The target is a bacterial Pleckstrin homology domain-containing protein from Bacteroidota.

Target sequence: MPIDLLTEFSVTEKVINEDGKELFEMFLAKEEPIVLFYRHTRDKVIFTDRKIIAIDIQGLTGKKKEFRMFPYSKITSYSVETAGTFDWDSDLKIWVSGVGVFGVKLGKKIDIKEIGKFLSEKVK

Starting minibinder: DEEEEAREKMEELMAEAVKSSKGLSEDEAFEAFAKAMGKFLNENIDFYLTLSQEEFIEYFKSA

Computed backbone of the complex, before any changes:
């Protein structure tokens, strides 16, 4: 039986001034810096020193927030695709132990190499 | 087992947030719940965790 995919995210810009941090700062330990922060519209994918936080905001009132938190210890493997092919394939895939695959489609402005380098340091 | 323990803790904190947030708005109650979950996570417990505000609000309304 194939592992069911997690919600796929799409991000198109890197956040460099911590705009929007208030949405997830309660999930950060006192000494847990944000390392990479990406967004598209209301969706956000954050790489901290300890975990990945993926935020999905849906609904007219914005009350349909869903937070998924993946410690790096729960990531079994990942793949990054440096050459764009077709729109329907996730450029970044992260396999989460016991859960499934987390996929992120990256806009052309996103430097996938920095994500790959960061993950190579955190995921063994 | 560890993931089941985290799930049980989440349910416990959710119930406590409903109890302690009498008279507060749904958003204020969720904020209290999320802060409690953040404190739990800050204890260096490596759990996969999903929090749904929609599910919390439905629970809060039904309690």
């Amino acid at each position: 039986m194939p592992i069911d995919l997690l919600t796929e995210f799409s991000v198109t810009e890197k956040v460099i001034n911590e705009d929007g941090k208030e949405l997830f700062e309660m999930f950060l330990a006192k000494e847990e810096p944000i390392v990479l922060f990406y967004r598209h519209t209301r969706d956000k994918v954050i790489f901290t020193d300890r975990k990945i936080i993926a935020i999905d905001i849906q609904g007219l009132t914005g009350k349909k927030k869903e937070f998924r938190m993946f410690p790096y210890s729960k990531i079994t493997s990942y793949s990054v695709e440096t050459a764009g092919t077709f729109d329907w394939d996730s450029d970044l895939k992260i396999w989460v132990s016991g859960v499934g695959v987390f996929g992120v489609k990256l806009g052309k402005k996103i430097d996938i190499k920095e994500i790959g380098k960061f993950l190579s340091e955190k995921v063994k | 087992d560890e993931e089941e323990e985290a799930r049980e803790k989440m349910e416990e904190l959710m119930a406590e947030a409903v109890k302690s947030s009498k008279g507060l708005s749904e958003d204020e109650a969720f904020e209290a719940f999320a802060k409690a979950m953040g404190k739990f996570l800050n204890e260096n417990i490596d759990f996969y965790l999903t929090l749904s505000q929609e599910e919390f609000i439905e629970y809060f309304k039904s309690a």

However plausible they look, all structures and binding effects here are computed predictions, not measurements.

## Round 1: Leu41, Tyr48 and Leu51

With L41V/Y48W/L51Y on the binder, predicted affinity falls far below that of the parent sequence (the best design so far), which stays in place. In the parent, Leu41 in helix 2 rests on target Met69. Loop residue Tyr48 hydrogen-bonds to target Arg68 and lies against Phe70, Val96 and Val99, while strand residue Leu51 meets target Phe27 and Phe67. The variant has no reliable pose, so its contacts cannot tell us which swap hurts.

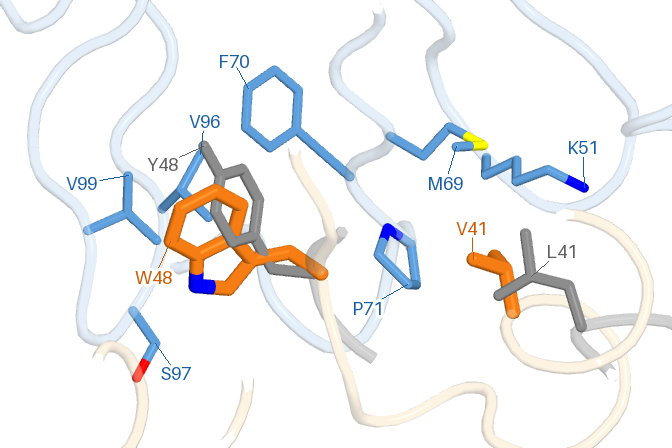
Y48W and L41V near target Met69, Phe70 and Val99, with old side chains gray, new ones orange and target residues blue. Only one of the repeated predictions is pictured each time, with dashes for its possible hydrogen bonds; the discussion ignores those that don't recur across predictions.

## Round 2: Leu51 alone

L51V is a predicted improvement on the parent sequence and is carried forward. Valine keeps the backbone hydrogen bond to target Phe67 and the packing against Phe27 and Phe67, and it adds Met69. Binder Leu49 gives up its own packing on Met69, while Tyr48 picks up target Phe102. A compact, beta-branched side chain favors strand geometry and probably fits this hydrophobic patch more neatly.

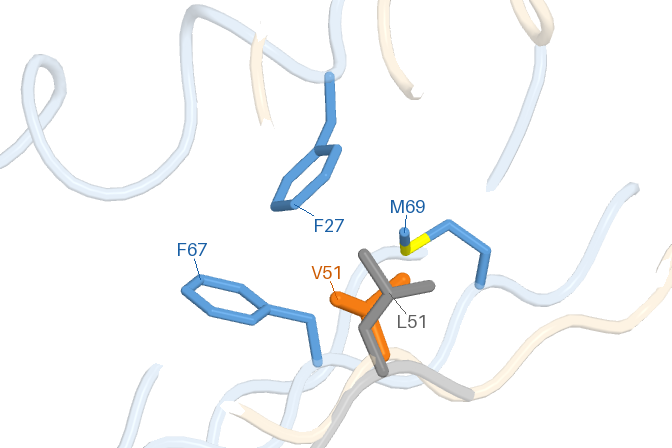
L51V with target Phe27, Phe67 and Met69.

## Round 3: Glu26 and Tyr48

The E26F/Y48F variant is predicted to be a much weaker binder than the parent sequence and is dropped. Glu26 in helix 2 only grazes target Lys63 in the parent, whereas Tyr48 hydrogen-bonds to target Arg68. Losing the tyrosine hydroxyl is a plausible cause, but with two swaps and no trustworthy pose, that remains a guess.

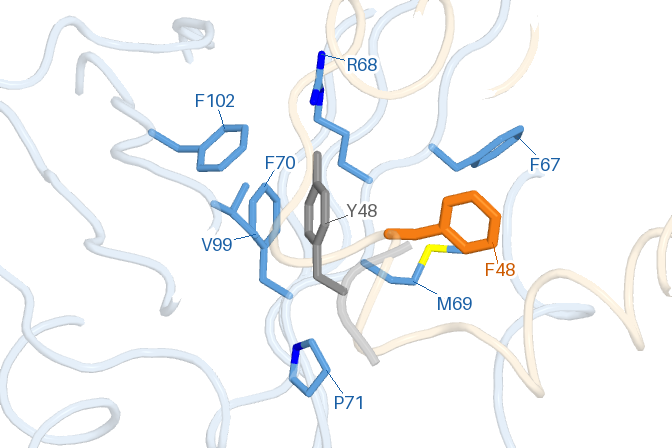
Y48F laid onto the earlier design's pose, near target Arg68, Phe70, Val99 and Phe102.

## Round 4: Gly38 and Asn42

Were the binder to take on G38M/N42M, the expected result would be a large loss of binding, so the parent sequence stays. Both positions are in helix 2, where Gly38 brushes target Met26 and Phe27 and Asn42 sits against target Ala29. The variant cannot be placed with confidence. Possibly the added bulk keeps the helix from settling against the target.

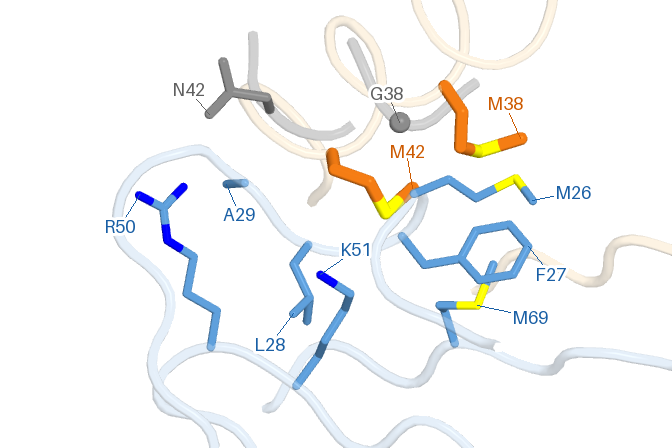
G38M and N42M near target Met26, Phe27, Leu28 and Ala29.

## Round 5: Ile45 and Phe47

With I45P/F47V, predicted affinity rises over the parent sequence, and both loop swaps are kept. Ile45 has no lasting target contact and Pro45 only skims target Pro71. Position 47 stays at the fringe of target Met69 and Pro71, and binder Tyr48 loses target Phe102. These contacts don't explain the gain, though proline may help by stiffening the loop.

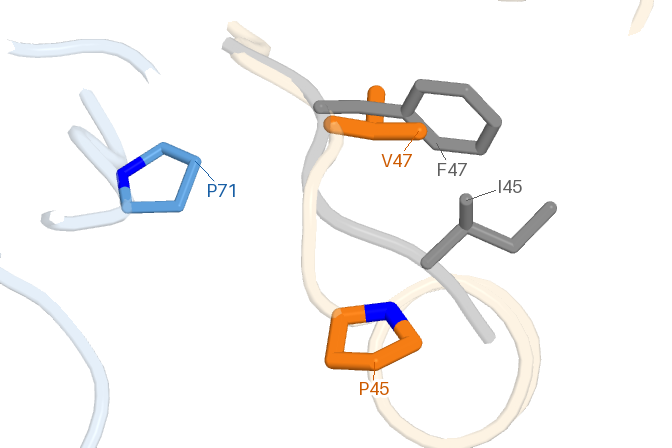
I45P and F47V beside target Pro71.

## Round 6: Leu49

L49M brings essentially no predicted change from the parent sequence and is not kept. Either residue makes the strand's backbone hydrogen bond to target Met69. Methionine also packs against Met69, but that extra contact seems to be worth little.

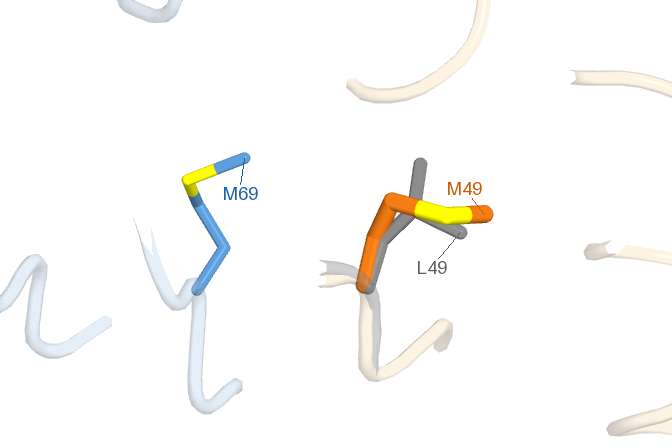
L49M beside target Met69.

## Round 7: Asn42 alone

The N42M variant is about equal to the parent sequence in computed binding, so Asn42 stays. Methionine gives up a hydrogen bond to the backbone of target Ala29 and packs against both Leu28 and Ala29, apparently an even trade. This points to G38M as the likelier problem in round 4, although the parent has changed since then.

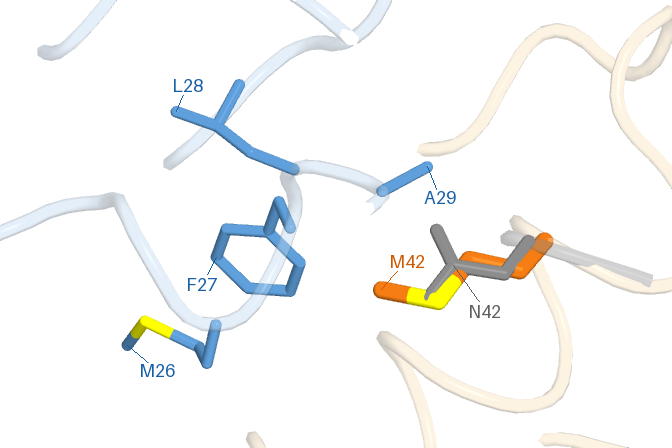
N42M near target Phe27, Leu28 and Ala29.

## Round 8: Gln53 and Glu54

Were the binder to take on Q53E/E54Q in helix 3, predicted binding would hardly change, and neither swap is kept. Glu53 holds the backbone pairing with target Lys65, adds a salt bridge to it, and shifts some packing from Lys63 to Lys64. Binder Gln54 largely lets go of target Lys64. Gaining one acid and losing another beside these lysines may simply cancel out.

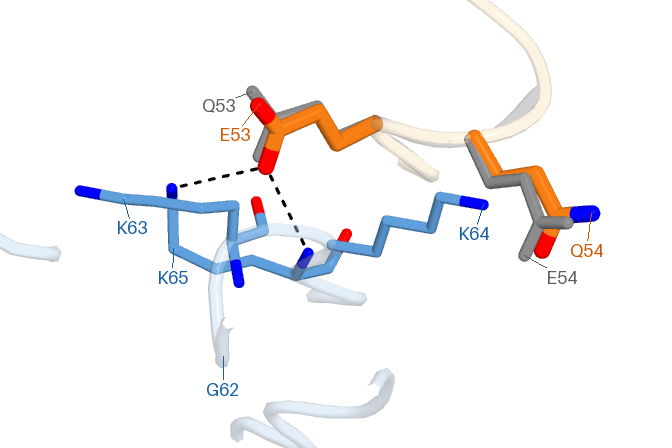
Q53E and E54Q with target Lys63, Lys64 and Lys65.

## Round 9: Leu13, Leu41 and Gln53

With L13I/L41I/Q53E, modelled affinity increases, and this becomes the parent sequence. Position 13 in helix 1 has no steady target contact either way, and Ile41 covers target Phe27 and Met69 just as leucine does. Glu53 turns a hydrogen bond with target Lys65 into a salt bridge, this time with binder Glu54 still present. The extra negative charge is an appealing explanation, but the isoleucines could also contribute.

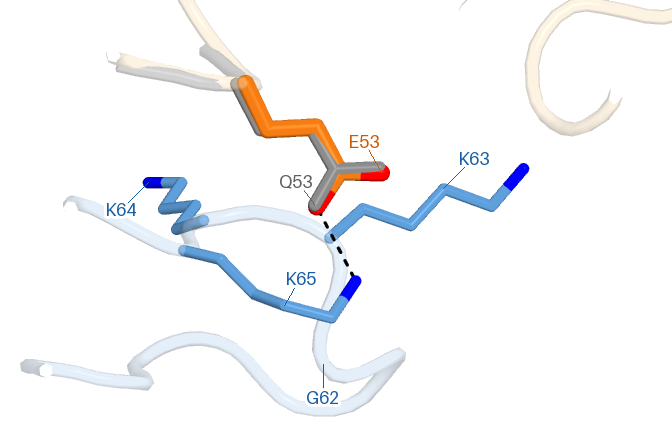
Q53E with target Lys63, Lys64 and Lys65.

## Round 10: Tyr48, Leu49 and Glu58

Y48P/L49M/E58D comes out level with the parent sequence in the predictions and is not adopted. Pro48 loses tyrosine's contacts with target Arg68 and Phe70, keeps Val99, and gains Pro71 and Lys74. Met49 preserves the strand pairing, and position 58 in helix 3 stays off the interface. Binder Asp46 gains a backbone hydrogen bond to target Lys74 and Glu3 reaches target Gly98, while Val51 loses target Met69. The gains seem to offset the losses.

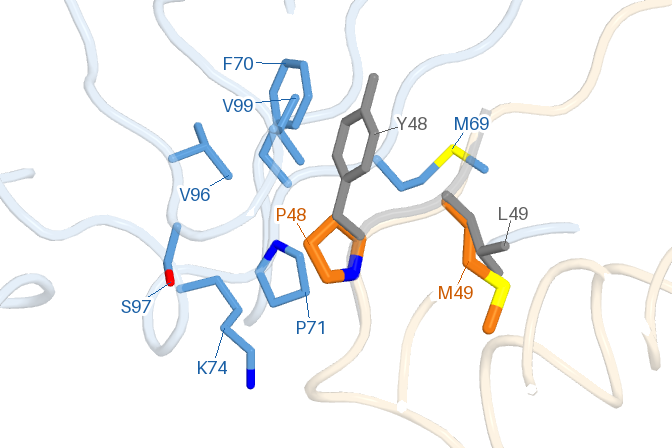
Y48P and L49M near target Met69, Pro71, Lys74 and Val99.

## Round 11: Tyr48, Leu49 and Glu54

The Y48P/L49M/E54Q variant is predicted to bind much like the parent sequence, which is retained. Pro48, Met49 and Asp46 behave as in round 10, and Gln54 still lies against target Lys63's neighbor, Lys64. Lys63 itself loses a salt bridge with binder Asp27 and its packing with Glu53. In this combination, neither those contacts nor the charge at position 54 appears essential.

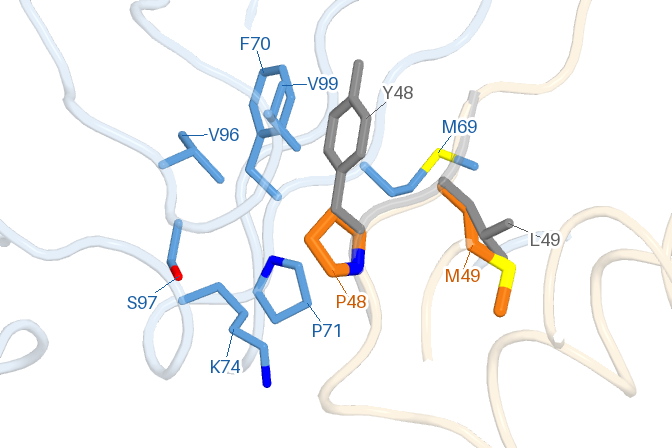
Y48P and L49M with target Met69, Phe70, Pro71 and Lys74.

## Round 12: Glu8, Tyr48 and Leu49

Were the binder to take on E8A/Y48P/L49M, no real change in binding would be expected, so the parent sequence stands. Position 8 in helix 1 makes no persistent target contact as either residue. Pro48 again meets target Pro71, Lys74 and Val99, and binder Asp46 again bonds to Lys74. Proline seems to give this loop an alternative, equally useful seat.

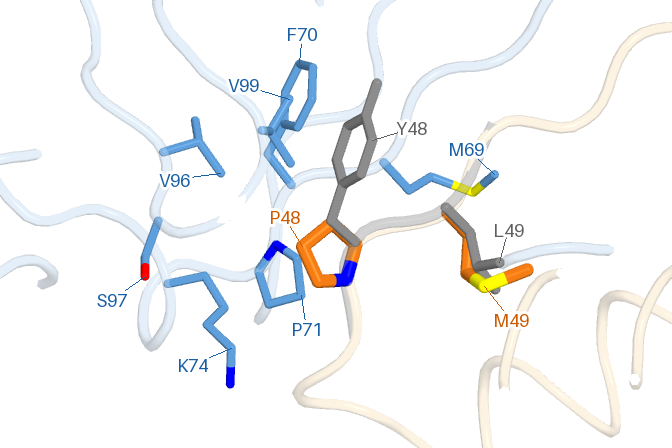
Y48P and L49M beside target Met69, Pro71, Lys74 and Val99.

## Round 13: Phe30 and Glu53

With F30L/E53Q, predicted affinity drops below the parent sequence, and both swaps are discarded. Phe30 in helix 2 leans on target Phe67, a contact the smaller leucine fails to hold. Gln53 keeps the backbone pairing with target Lys65 and reaches Lys64 and Phe67, but cannot form the salt bridge. Binder Asp27 also loses target Lys63, and Val51 loses target Phe27. Poorer aromatic packing, lost charge or both could be responsible.

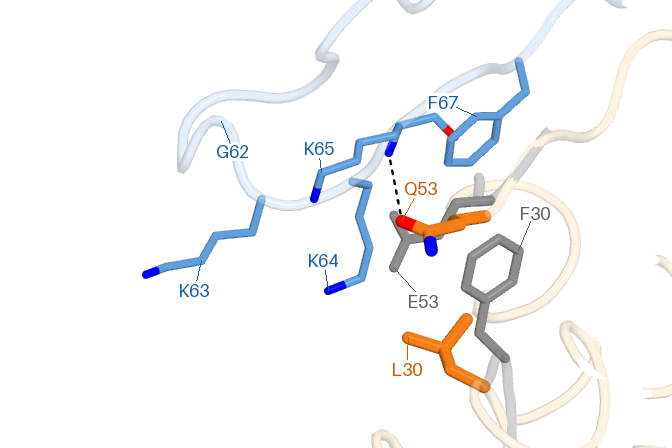
F30L and E53Q near target Lys63, Lys64, Lys65 and Phe67.

## Round 14: Glu3, Phe30 and Tyr48

E3D/F30E/Y48T is a large predicted regression from the parent sequence and is rejected. Asp3 in helix 1 keeps the salt bridge to target Lys74, but Glu30 leaves target Phe67, and Thr48 replaces tyrosine's hydrogen bond and packing with glancing contacts. Binder Glu2 and Asp27 lose their salt bridges to target Lys74 and Lys63, and Ile41 loses target Met69. New packing by binder Phe33 and Met37 around target Met26 does not compensate. Removing two interface aromatics at once is the likely cost.

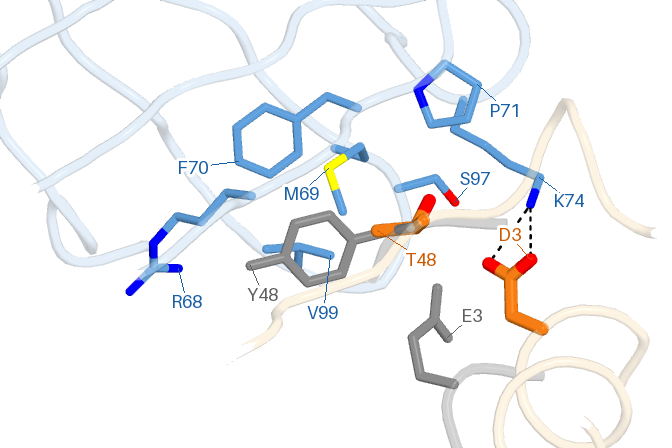
Y48T and E3D with target Arg68, Phe70, Lys74 and Val99.

## Round 15: Glu26, Tyr48 and Leu49

The E26H/Y48D/L49T variant is modelled as a weaker binder than the parent sequence and is set aside. His26 loses a faint contact with target Lys63, and Thr49 maintains the strand pairing. Asp48 stays on target Phe70 and forms a salt bridge with Lys74, but gives up Arg68 and Val99. Binder Glu2 loses its own bridge to Lys74, and Thr50 comes off target Arg68. The new ion pair may merely replace an old one while packing suffers.

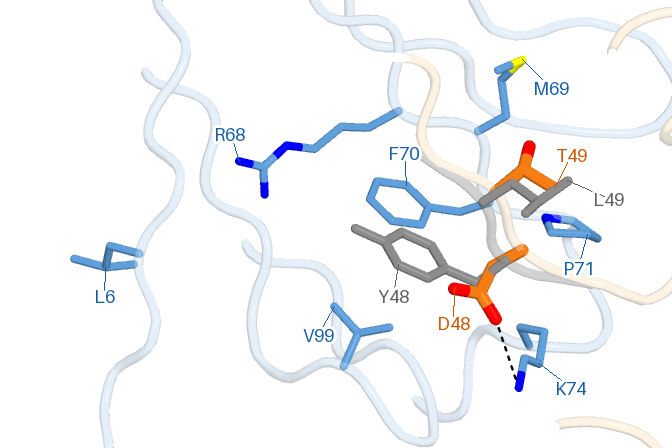
Y48D and L49T near target Arg68, Met69, Phe70 and Lys74.

## Round 16: Asn42 to tyrosine

Were the binder to take on N42Y, the predicted result would be a loss of binding, so the parent sequence keeps Asn42. Tyrosine still touches target Ala29 but loses asparagine's hydrogen bonds to the Leu28 and Ala29 backbone. Binder Asp27 and Glu53 also part from target Lys63, though Tyr48 gains target Phe102. Since methionine is tolerated without such bonds, the bulky, rigid ring is the more likely problem.

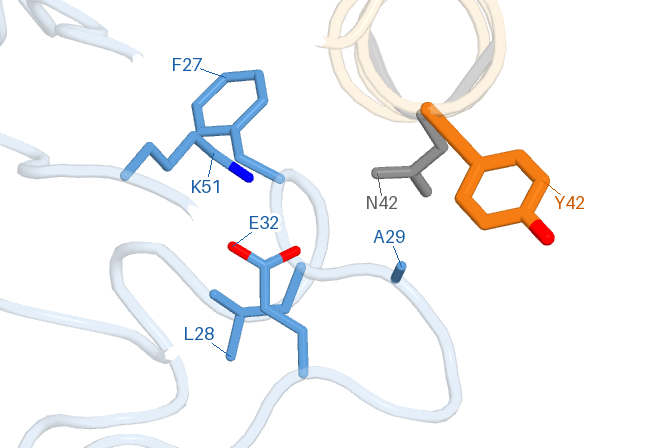
N42Y near target Leu28, Ala29 and Glu32.

## Round 17: Glu3, Glu53 and Ile57

With E3Y/E53D/I57V, computed affinity decreases, and the parent sequence is kept. Tyr3 forfeits the salt bridge to target Lys74 and only brushes Met1. The shorter Asp53 still bridges to target Lys65 but no longer packs against Lys63, and Val57 in helix 3 loses a marginal contact with that same lysine. Binder Ile41 also slips off target Met69. The lost charge at position 3 is a reasonable suspect, but it is not tested alone.

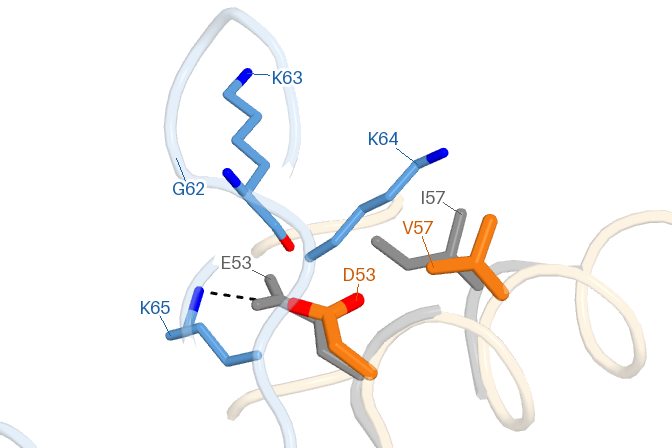
E53D and I57V with target Lys63, Lys64 and Lys65.

## The best design and what the target favors

The best design comes from round 9. It carries L13I/L41I/I45P/F47V/L51V/Q53E, has a confidently modelled interface, and is predicted to bind far better than the start.

Final sequence: DEEEEAREKMEEIMAEAVKSSKGLSEDEAFEAFAKAMGKFINENPDVYLTVSEEEFIEYFKSA

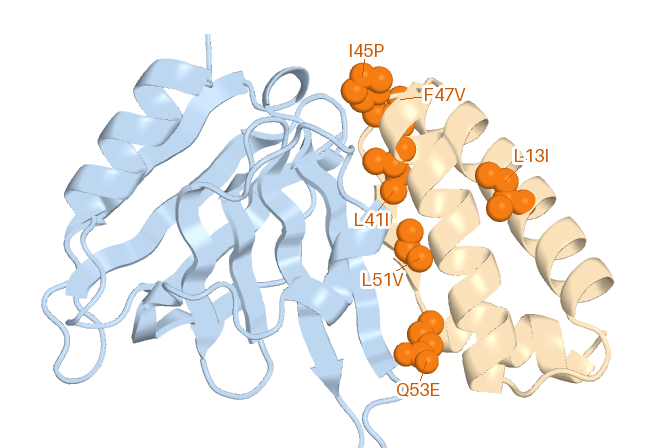
The final complex, with the target pale blue, the binder pale orange and side chains that differ from the start as orange spheres.

The predictions favor a binder that pairs its backbone with the target's strand, here through positions 49, 51 and 53 opposite target Met69, Phe67 and Lys65. The adjoining hydrophobic patch of target Met26, Phe27, Phe67 and Met69 is covered by binder Phe30, Ala34, Ile41 and Val51. Compact valine at 51 is the only gain traced to a single swap, while position 49 accepts leucine or methionine.

Around that core, the predictions favor acids facing lysines: binder Glu2 and Glu3 at target Lys74, Asp27 at target Lys63, and Glu53 at target Lys65. Binder position 48 suits tyrosine, or proline as tested alongside Met49, and position 42 suits asparagine or flexible methionine.

They argue against tyrosine at 42 and probably against bulk at Gly38. Replacing Phe30, removing the acid at position 3, or putting tryptophan, phenylalanine, threonine or aspartate at 48 also looks risky, though each of those warnings rests on variants with several swaps.